Biochemist: The target is a bacterial SH3b domain-containing protein, perhaps just one domain of it, and the site is mostly loops and strands. Its sequence is: MSRTIAASMLAICLAVPSLARAEADGPDSWAVTGVAGNDVLNIRAQPNATARIVGVIPPDGRDLANLGCTGIPSFAQWEQMSERARRAAGANRWCRIRYRDTEGWVRGKFLAEGS

The starting antibody Fv, numbered sequentially along each chain, is: VH: EVQLQQSGAELVKPGASVKLSCTASGFTITSIAMHWVKQRPEQGLEWIGRIYPKDGFTKYDPKFQGKATITADTSSNTAYLQLSSLTSEDTAVYYCARLQVKYYWGQGTTLTVSS VL: DIVLTQSQKFMSTSVGDRVSVTCKASQNIYTMLAWYQQKPGQSPKALIYSATNRQSGVPDRFTGSGSGTDFTLTISNVQSEDLAEYFCQQSYDFPYTFGGGTKLEIK

Backbone model:
């Protein structure tokens, strides 16, 4: 990464202890995860699996803007949750994202913290 | 500490153009959208539009199409709002904002359009 | 455009009370609603995002509830510094829109 001062500050933050922690509200952007190399991640018009597809994201897609998710636990609740509970909550929610010129909803299980 | 620092108050004549600036510190504007919002006492808060600085894509409220132009300079971590063909209706406080997790607002820039 | 209606323009309360500010959307916006506080002479400050999530640094006496079309910001144990105007804002569809505001006065 060839970022200037902001990248250096982010790198310092990433040097904090090895626990990779997703905040309850998630990162600034996501990357796609859990999508087979010959498949795509659908972007839906509404937060459900039967909603109209408005776009697609390749399996190695990144820079998905985090526009907010359904069902986010409060910060206090999230801090007291086990790692298993945090993963389950993250996987089951629907998140509004923007990928290039398309905005819509994807299932949280297909989102990981971007690089 | 996260901060959105806006340019100073402007007093301009009708028919002129003005360019307002908003410089971010504590985060990189390429990771999120930068929004502009107009506030007048009688009309409340009005969303003008946004830019994703990484790819330059913009979105505007139709009421501001042709009036407002939003740009960004990633090297200076700064977003801009240009307002053209100014009239007394453009007299307002203008805010830049990050309107996604985590949410931040600039201090506002007062624009006065007076003959 | 999605219209957000805050039916009470003014509310008066006392320190220690519990008050609720309401916001009604003209269509289903799911949980894509934020609450802002704006004190006189200051810029807006985010309190709640995604309808129910408190932003870091916001006192826990502020809670958001609701989904769909009906949303509530509740302030428990009101403090004198809560004198402000409160706005809802939807981010479900463009253009983003704001409620008209509710001015909270402390007796």
């Amino acid at each position: 990464m060839s970022r200037t001062i902001a990248a250096s500050m982010l790198a310092i933050c990433l040097a904090v202890p090895s626990l990779a922690r997703a905040e309850a509200d998630g990162p600034d952007s996501w990357a796609v995860t859990g999508v087979a190399g010959n498949d795509v991640l659908n972007i839906r018009a509404q937060p459900n699996a039967t909603a109209r597809i408005v776009g697609v994201i390749p399996p190695d897609g990144r820079d998905l803007a985090n526009l907010g998710c359904t069902g986010i636990p409060s910060f206090a609740q999230w801090e007291q949750m086990s790692e298993r509970a945090r993963r389950a909550a993250g996987a089951n929610r629907w998140c509004r994202i923007r990928y290039r010129d398309t905005e819509g909803w994807v299932r949280g299980k297909f989102l990981a913290e971007g690089s | 500490e996260v901060q959105l620092q806006q340019s100073g108050a402007e007093l301009v004549k009708p028919g002129a153009s003005v360019k307002l600036s908003c410089t971010a510190s504590g985060f990189t504007i390429t990771s999120i959208a930068m929004h502009w919002v107009k506030q007048r006492p009688e009309q409340g808060l009005e969303w003008i539009g946004r830019i994703y600085p990484k790819d330059g894509f913009t979105k505007y409220d139709p009421k501001f199409q042709g009036k407002a132009t939003i740009t960004a300079d990633t090297s200076s971590n700064t977003a801009y709002l240009q307002l053209s063909s100014l009239t007394s209706e453009d007299t307002a406080v203008y805010y830049c904002a990050r309107l996604q997790v985590k949410y931040y607002w600039g201090q506002g820039t007062t624009l006065t359009v007076s003959s | 455009d999605i219209v957000l209606t805050q039916s009470q323009k003014f509310m008066s309360t006392s320190v220690g009370d519990r008050v609720s500010v309401t916001c009604k959307a003209s269509q289903n916006i799911y949980t894509m609603l934020a609450w802002y506080q704006q004190k006189p002479g200051q810029s807006p400050k985010a309190l709640i995002y995604s309808a129910t999530n408190r932003q870091s640094g916001v006192p826990d006496r502020f809670t958001g509830s609701g989904s769909g079309t009906d949303f509530t910001l509740t302030i428990s144990n009101v403090q004198s510094e809560d004198l402000a105007e409160y706005f809802c804002q939807q981010s479900y569809d463009f253009p983003y829109t704001f409620g008209g505001g509710t001015k909270l006065e402390i007796k």

Structural biologist: Every structure and effect here is a model's prediction, with no lab measurement behind it. Each step is compared with the best design so far, the reference.

Biochemist: Light Y92 rests on target W105, and its backbone hydrogen-bonds to target R96. Briefly, light Y92F and binding?

Structural biologist: No predicted effect, so the reference stays. Phenylalanine keeps both contacts, suggesting the hydroxyl is dispensable.

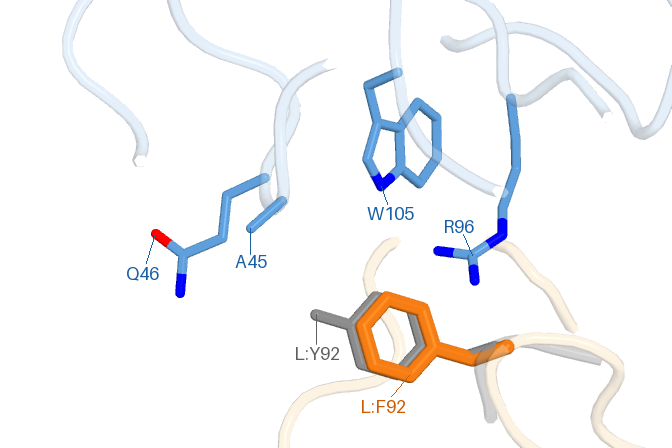
Light Y92F near target R96 and W105, with the old side chain gray, the new one orange and target residues blue. In every panel, a dashed line is a polar contact in that particular model; the text goes by what most predictions agree on, which may be fewer bonds.

Biochemist: Light F94 lies against target E103. Tell me whether light F94W gains or loses affinity.

Structural biologist: It gains predicted affinity and becomes the reference. Tryptophan only grazes E103, but light D93 now forms a salt bridge with target R96, and light N53 hydrogen-bonds to target P73's backbone. The benefit may be indirect.

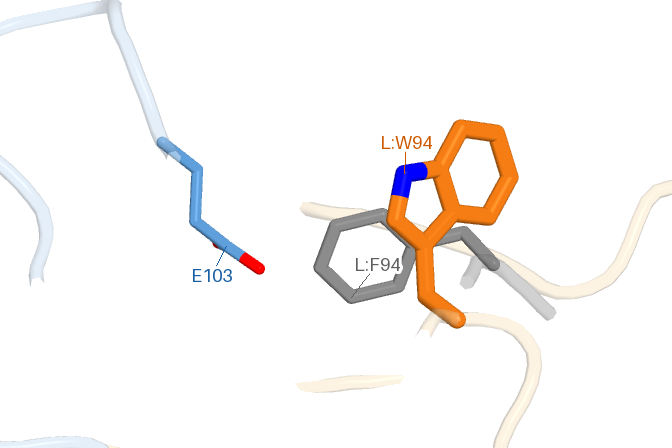
Light F94W beside target E103.

Biochemist: Heavy Y52 packs against target A65, L67 and R98. Is the interaction likely to be reinforced by heavy Y52E?

Structural biologist: No, likely badly undermined. No reliable pose emerges. Glutamate probably puts charge on a largely nonpolar patch while removing the ring that covers it.

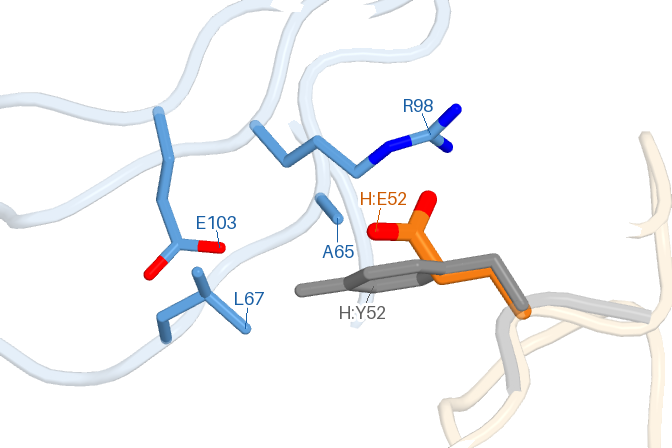
Heavy Y52E laid onto the reference pose, near target A65, L67 and R98.

Biochemist: Should I prioritize heavy Y52N, a neutral replacement for that same ring?

Structural biologist: No, predicted binding falls steeply, again without a trustworthy pose. Charge alone therefore seems not to be the problem; the ring's broad surface probably matters.

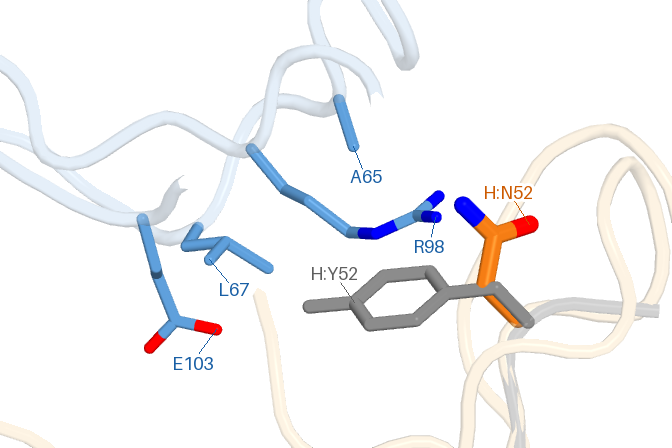
Heavy Y52N laid onto the reference pose, near target A65, L67 and R98.

Biochemist: Heavy F57 leans on target R98 and D101. What does heavy F57N do to binding?

Structural biologist: Essentially nothing in the prediction, and the reference stays. Asparagine holds no lasting contact. The ring may be expendable, though the pose differs, which clouds the comparison.

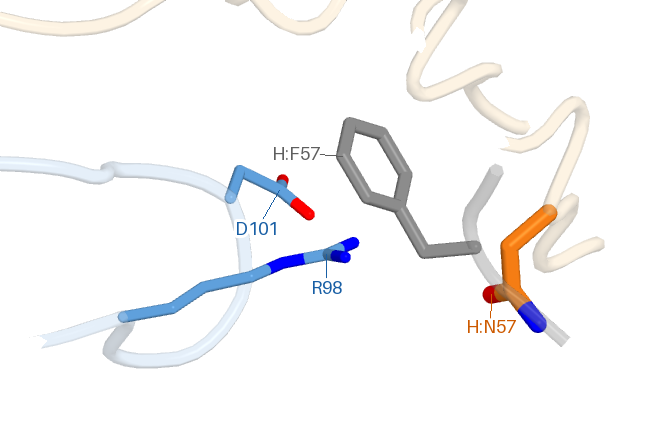
Heavy F57N with target R98 and D101.

Biochemist: Heavy I32 sits against target D28. Does heavy I32R gain or lose affinity?

Structural biologist: It loses a great deal of predicted affinity, and the model cannot place it confidently. Arginine could pair with aspartate in principle, but may be too long here, or crowd heavy R98, already D28's partner.

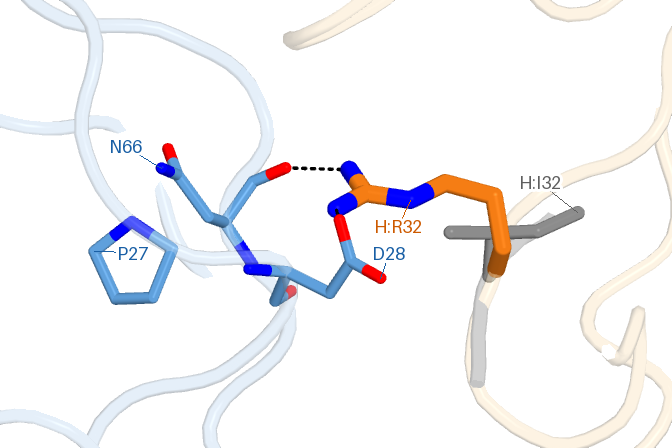
Heavy I32R near target P27, D28 and N66.

Biochemist: Light S56 has no consistent target contact. Is light S56D likely to strengthen the interaction?

Structural biologist: No, likely to weaken it. Aspartate finds no partner either, and the pose shifts. The contacts don't explain the loss.

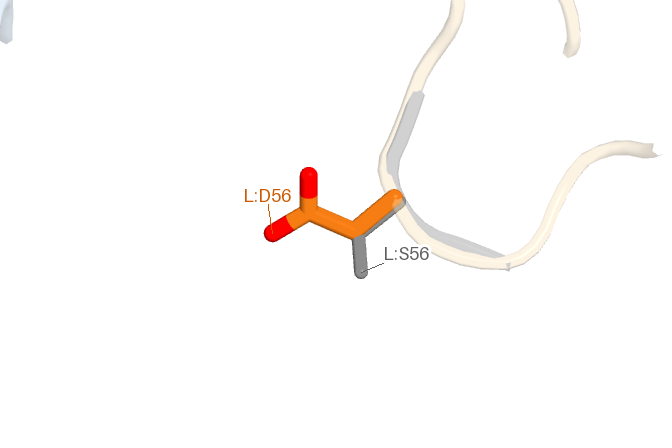
Light S56D, with the old binder laid onto the new pose and no target residue close enough to draw.

Biochemist: Light S50 brushes target C69 and I72. Should light S50L be a priority?

Structural biologist: No, predicted binding drops sharply, and the pose becomes uncertain. Leucine suits those nonpolar neighbors chemically, so I suspect it lacks room.

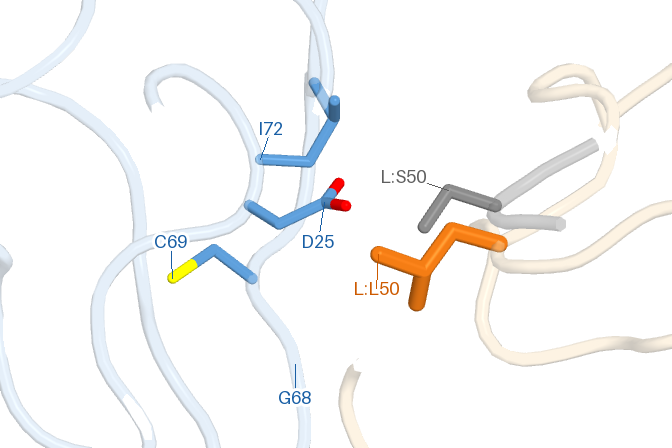
Light S50L near target D25, C69 and I72.

Biochemist: Light T31 just reaches target C69, T70 and G71. Briefly, light T31Y and binding?

Structural biologist: Severely impairs it, by prediction. No dependable pose results, perhaps because the ring is too bulky so close to that loop.

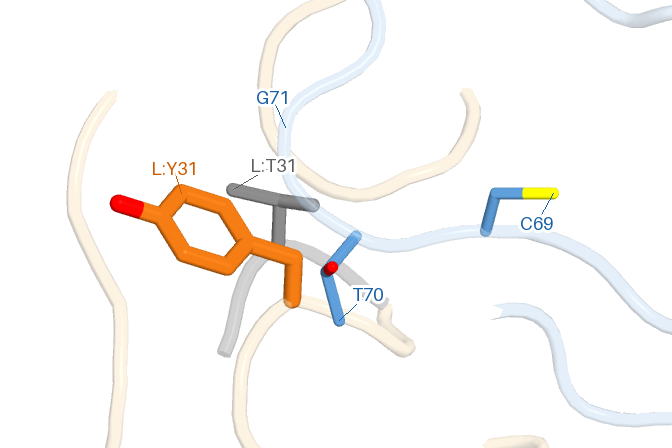
Light T31Y beside target C69, T70 and G71.

Biochemist: Light M32 nestles against target G68, C69 and W105. Tell me whether light M32A gains or loses affinity.

Structural biologist: It loses heavily in the model, which settles on no convincing pose. Methionine's long, flexible side chain probably fills space that alanine leaves empty.

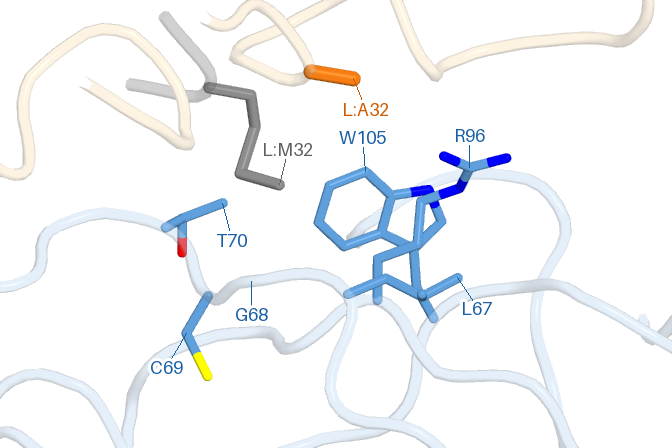
Light M32A near target G68, C69 and W105.

Biochemist: Back to light T31 and its glancing contact with target C69 through G71. Is the interaction likely to be reinforced by light T31D?

Structural biologist: Yes, predicted to be greatly reinforced, making this the reference. Aspartate packs against T70 and hydrogen-bonds to G71's backbone. A compact carboxylate is a good acceptor for a backbone NH, which may anchor the loop. Elsewhere, heavy K102 pairs with target E23, while heavy S31 loses its hydrogen bond to target D28.

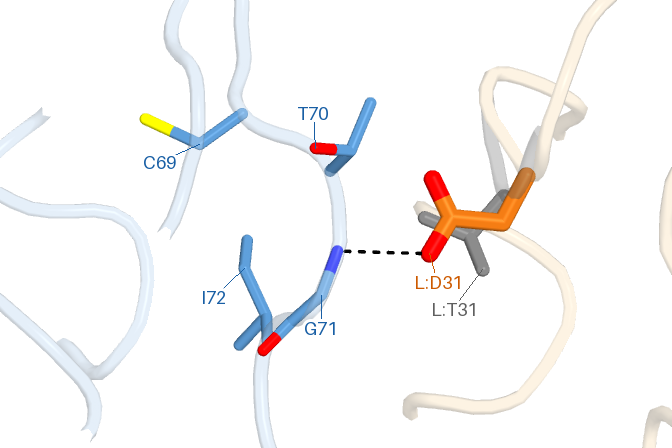
Light T31D beside target T70 and G71.

Biochemist: Heavy R50 forms a salt bridge with target E103. Should I prioritize heavy R50K?

Structural biologist: No, predicted binding falls. Lysine keeps the bridge, though heavy K102 loses its own with target E23. Arginine's reach and broader hydrogen-bonding head may fit better.

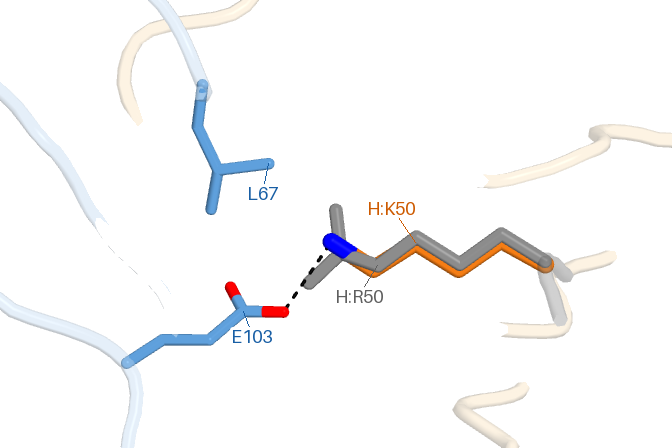
Heavy R50K near target L67 and E103.

Biochemist: Light D93 pairs with target R96 but sits near the like-charged target E103. In short, light D93Q and binding?

Structural biologist: The prediction says it impairs it. Glutamine only skims R96. Losing the salt bridge apparently costs more than relieving the repulsion returns.

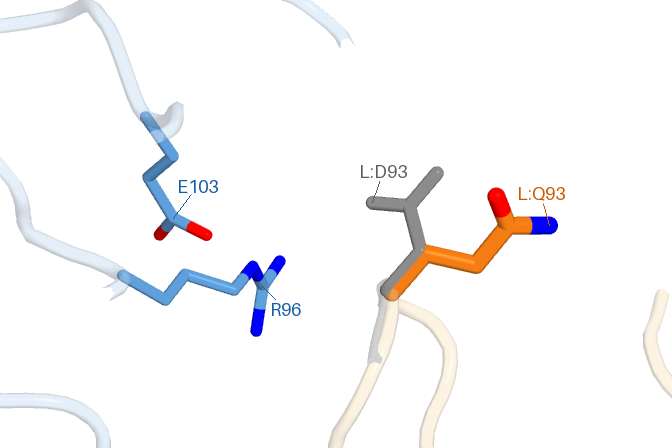
Light D93Q with target R96 and E103.

Biochemist: Light D31 holds target T70 and G71's backbone. Does light D31N gain or lose affinity?

Structural biologist: It loses much of its predicted affinity. Asparagine hydrogen-bonds to target C69's backbone instead, and neither it nor light M32 packs against T70. Since the sizes are similar, the carboxylate itself seems important.

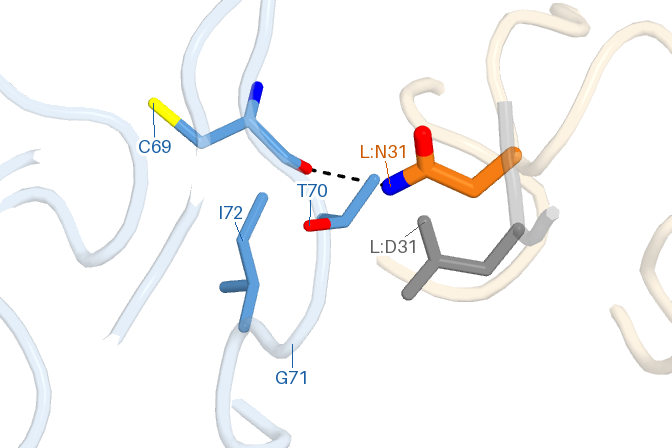
Light D31N beside target C69, T70 and G71.

Biochemist: Light S91 makes faint contact with target R96. Is light S91Q likely to reinforce the interaction?

Structural biologist: No, likely to undermine it. Glutamine scarcely reaches target L67, and heavy K102 switches from target E23 to D28. The longer side chain may disturb its neighbors without earning a firm contact.

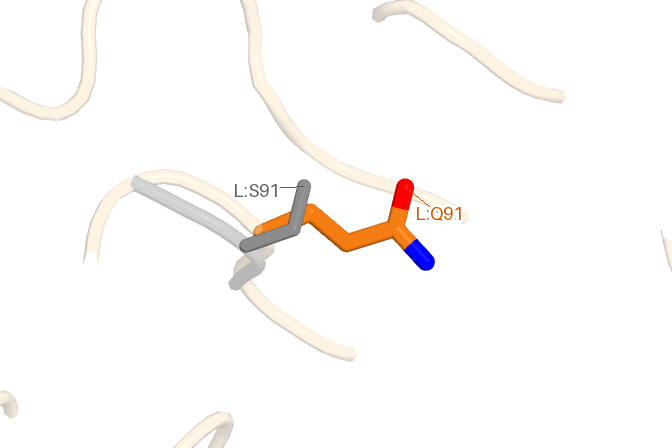
Light S91Q, with no target residue close enough to draw.

Biochemist: In the current reference, heavy Y52 packs against target A65 and R98. Should I prioritize heavy Y52F?

Structural biologist: Yes, predicted binding rises, and it becomes the reference. Phenylalanine keeps those contacts and adds target L67. Unlike glutamate and asparagine, it preserves the ring, and shedding the hydroxyl probably lets it settle onto the nonpolar patch.

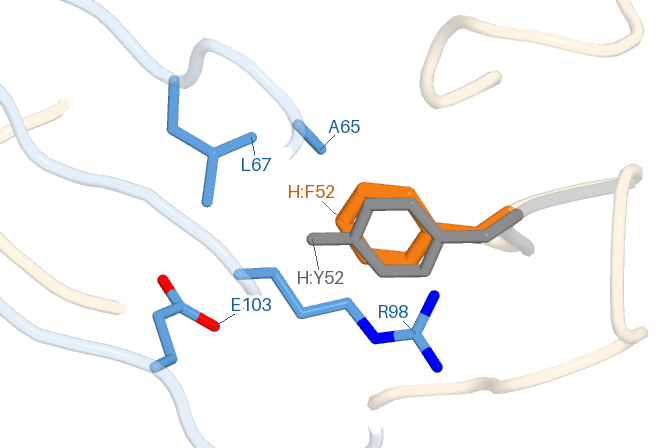
Heavy Y52F near target A65, L67 and R98.

Biochemist: Which design is best overall?

Structural biologist: The one carrying light F94W + light T31D + heavy Y52F. Its modelled interface is confident, and its predicted binding far exceeds the starting design's. Its sequence is: VH: EVQLQQSGAELVKPGASVKLSCTASGFTITSIAMHWVKQRPEQGLEWIGRIFPKDGFTKYDPKFQGKATITADTSSNTAYLQLSSLTSEDTAVYYCARLQVKYYWGQGTTLTVSS VL: DIVLTQSQKFMSTSVGDRVSVTCKASQNIYDMLAWYQQKPGQSPKALIYSATNRQSGVPDRFTGSGSGTDFTLTISNVQSEDLAEYFCQQSYDWPYTFGGGTKLEIK

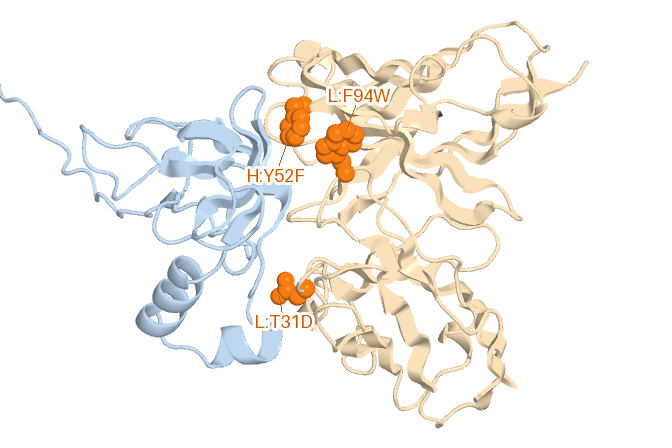
The final complex, target pale blue and binder pale orange, with the mutated side chains as orange spheres.

Biochemist: So what does this target want from a binder?

Structural biologist: The predictions favor aspartate at light 31 against target T70 and G71, methionine at light 32 against target G68, C69 and W105, and a ring at heavy 52, preferably phenylalanine, over target A65, L67 and R98. Tryptophan at light 94 seems to help indirectly, and either tyrosine or phenylalanine serves at light 92.

They also favor matched charges: heavy R50 with target E103, and light D93 with target R96. Heavy K54, D55 and R98 pair with target D63, R98 and D28 respectively, though no step tests them.

They argue against bulk at light 31, 50 and 91, arginine at heavy 32, aspartate at light 56, trimming light M32 and replacing the heavy 52 ring with a polar side chain. Even conservative swaps, such as light D31N and heavy R50K, are predicted to cost affinity.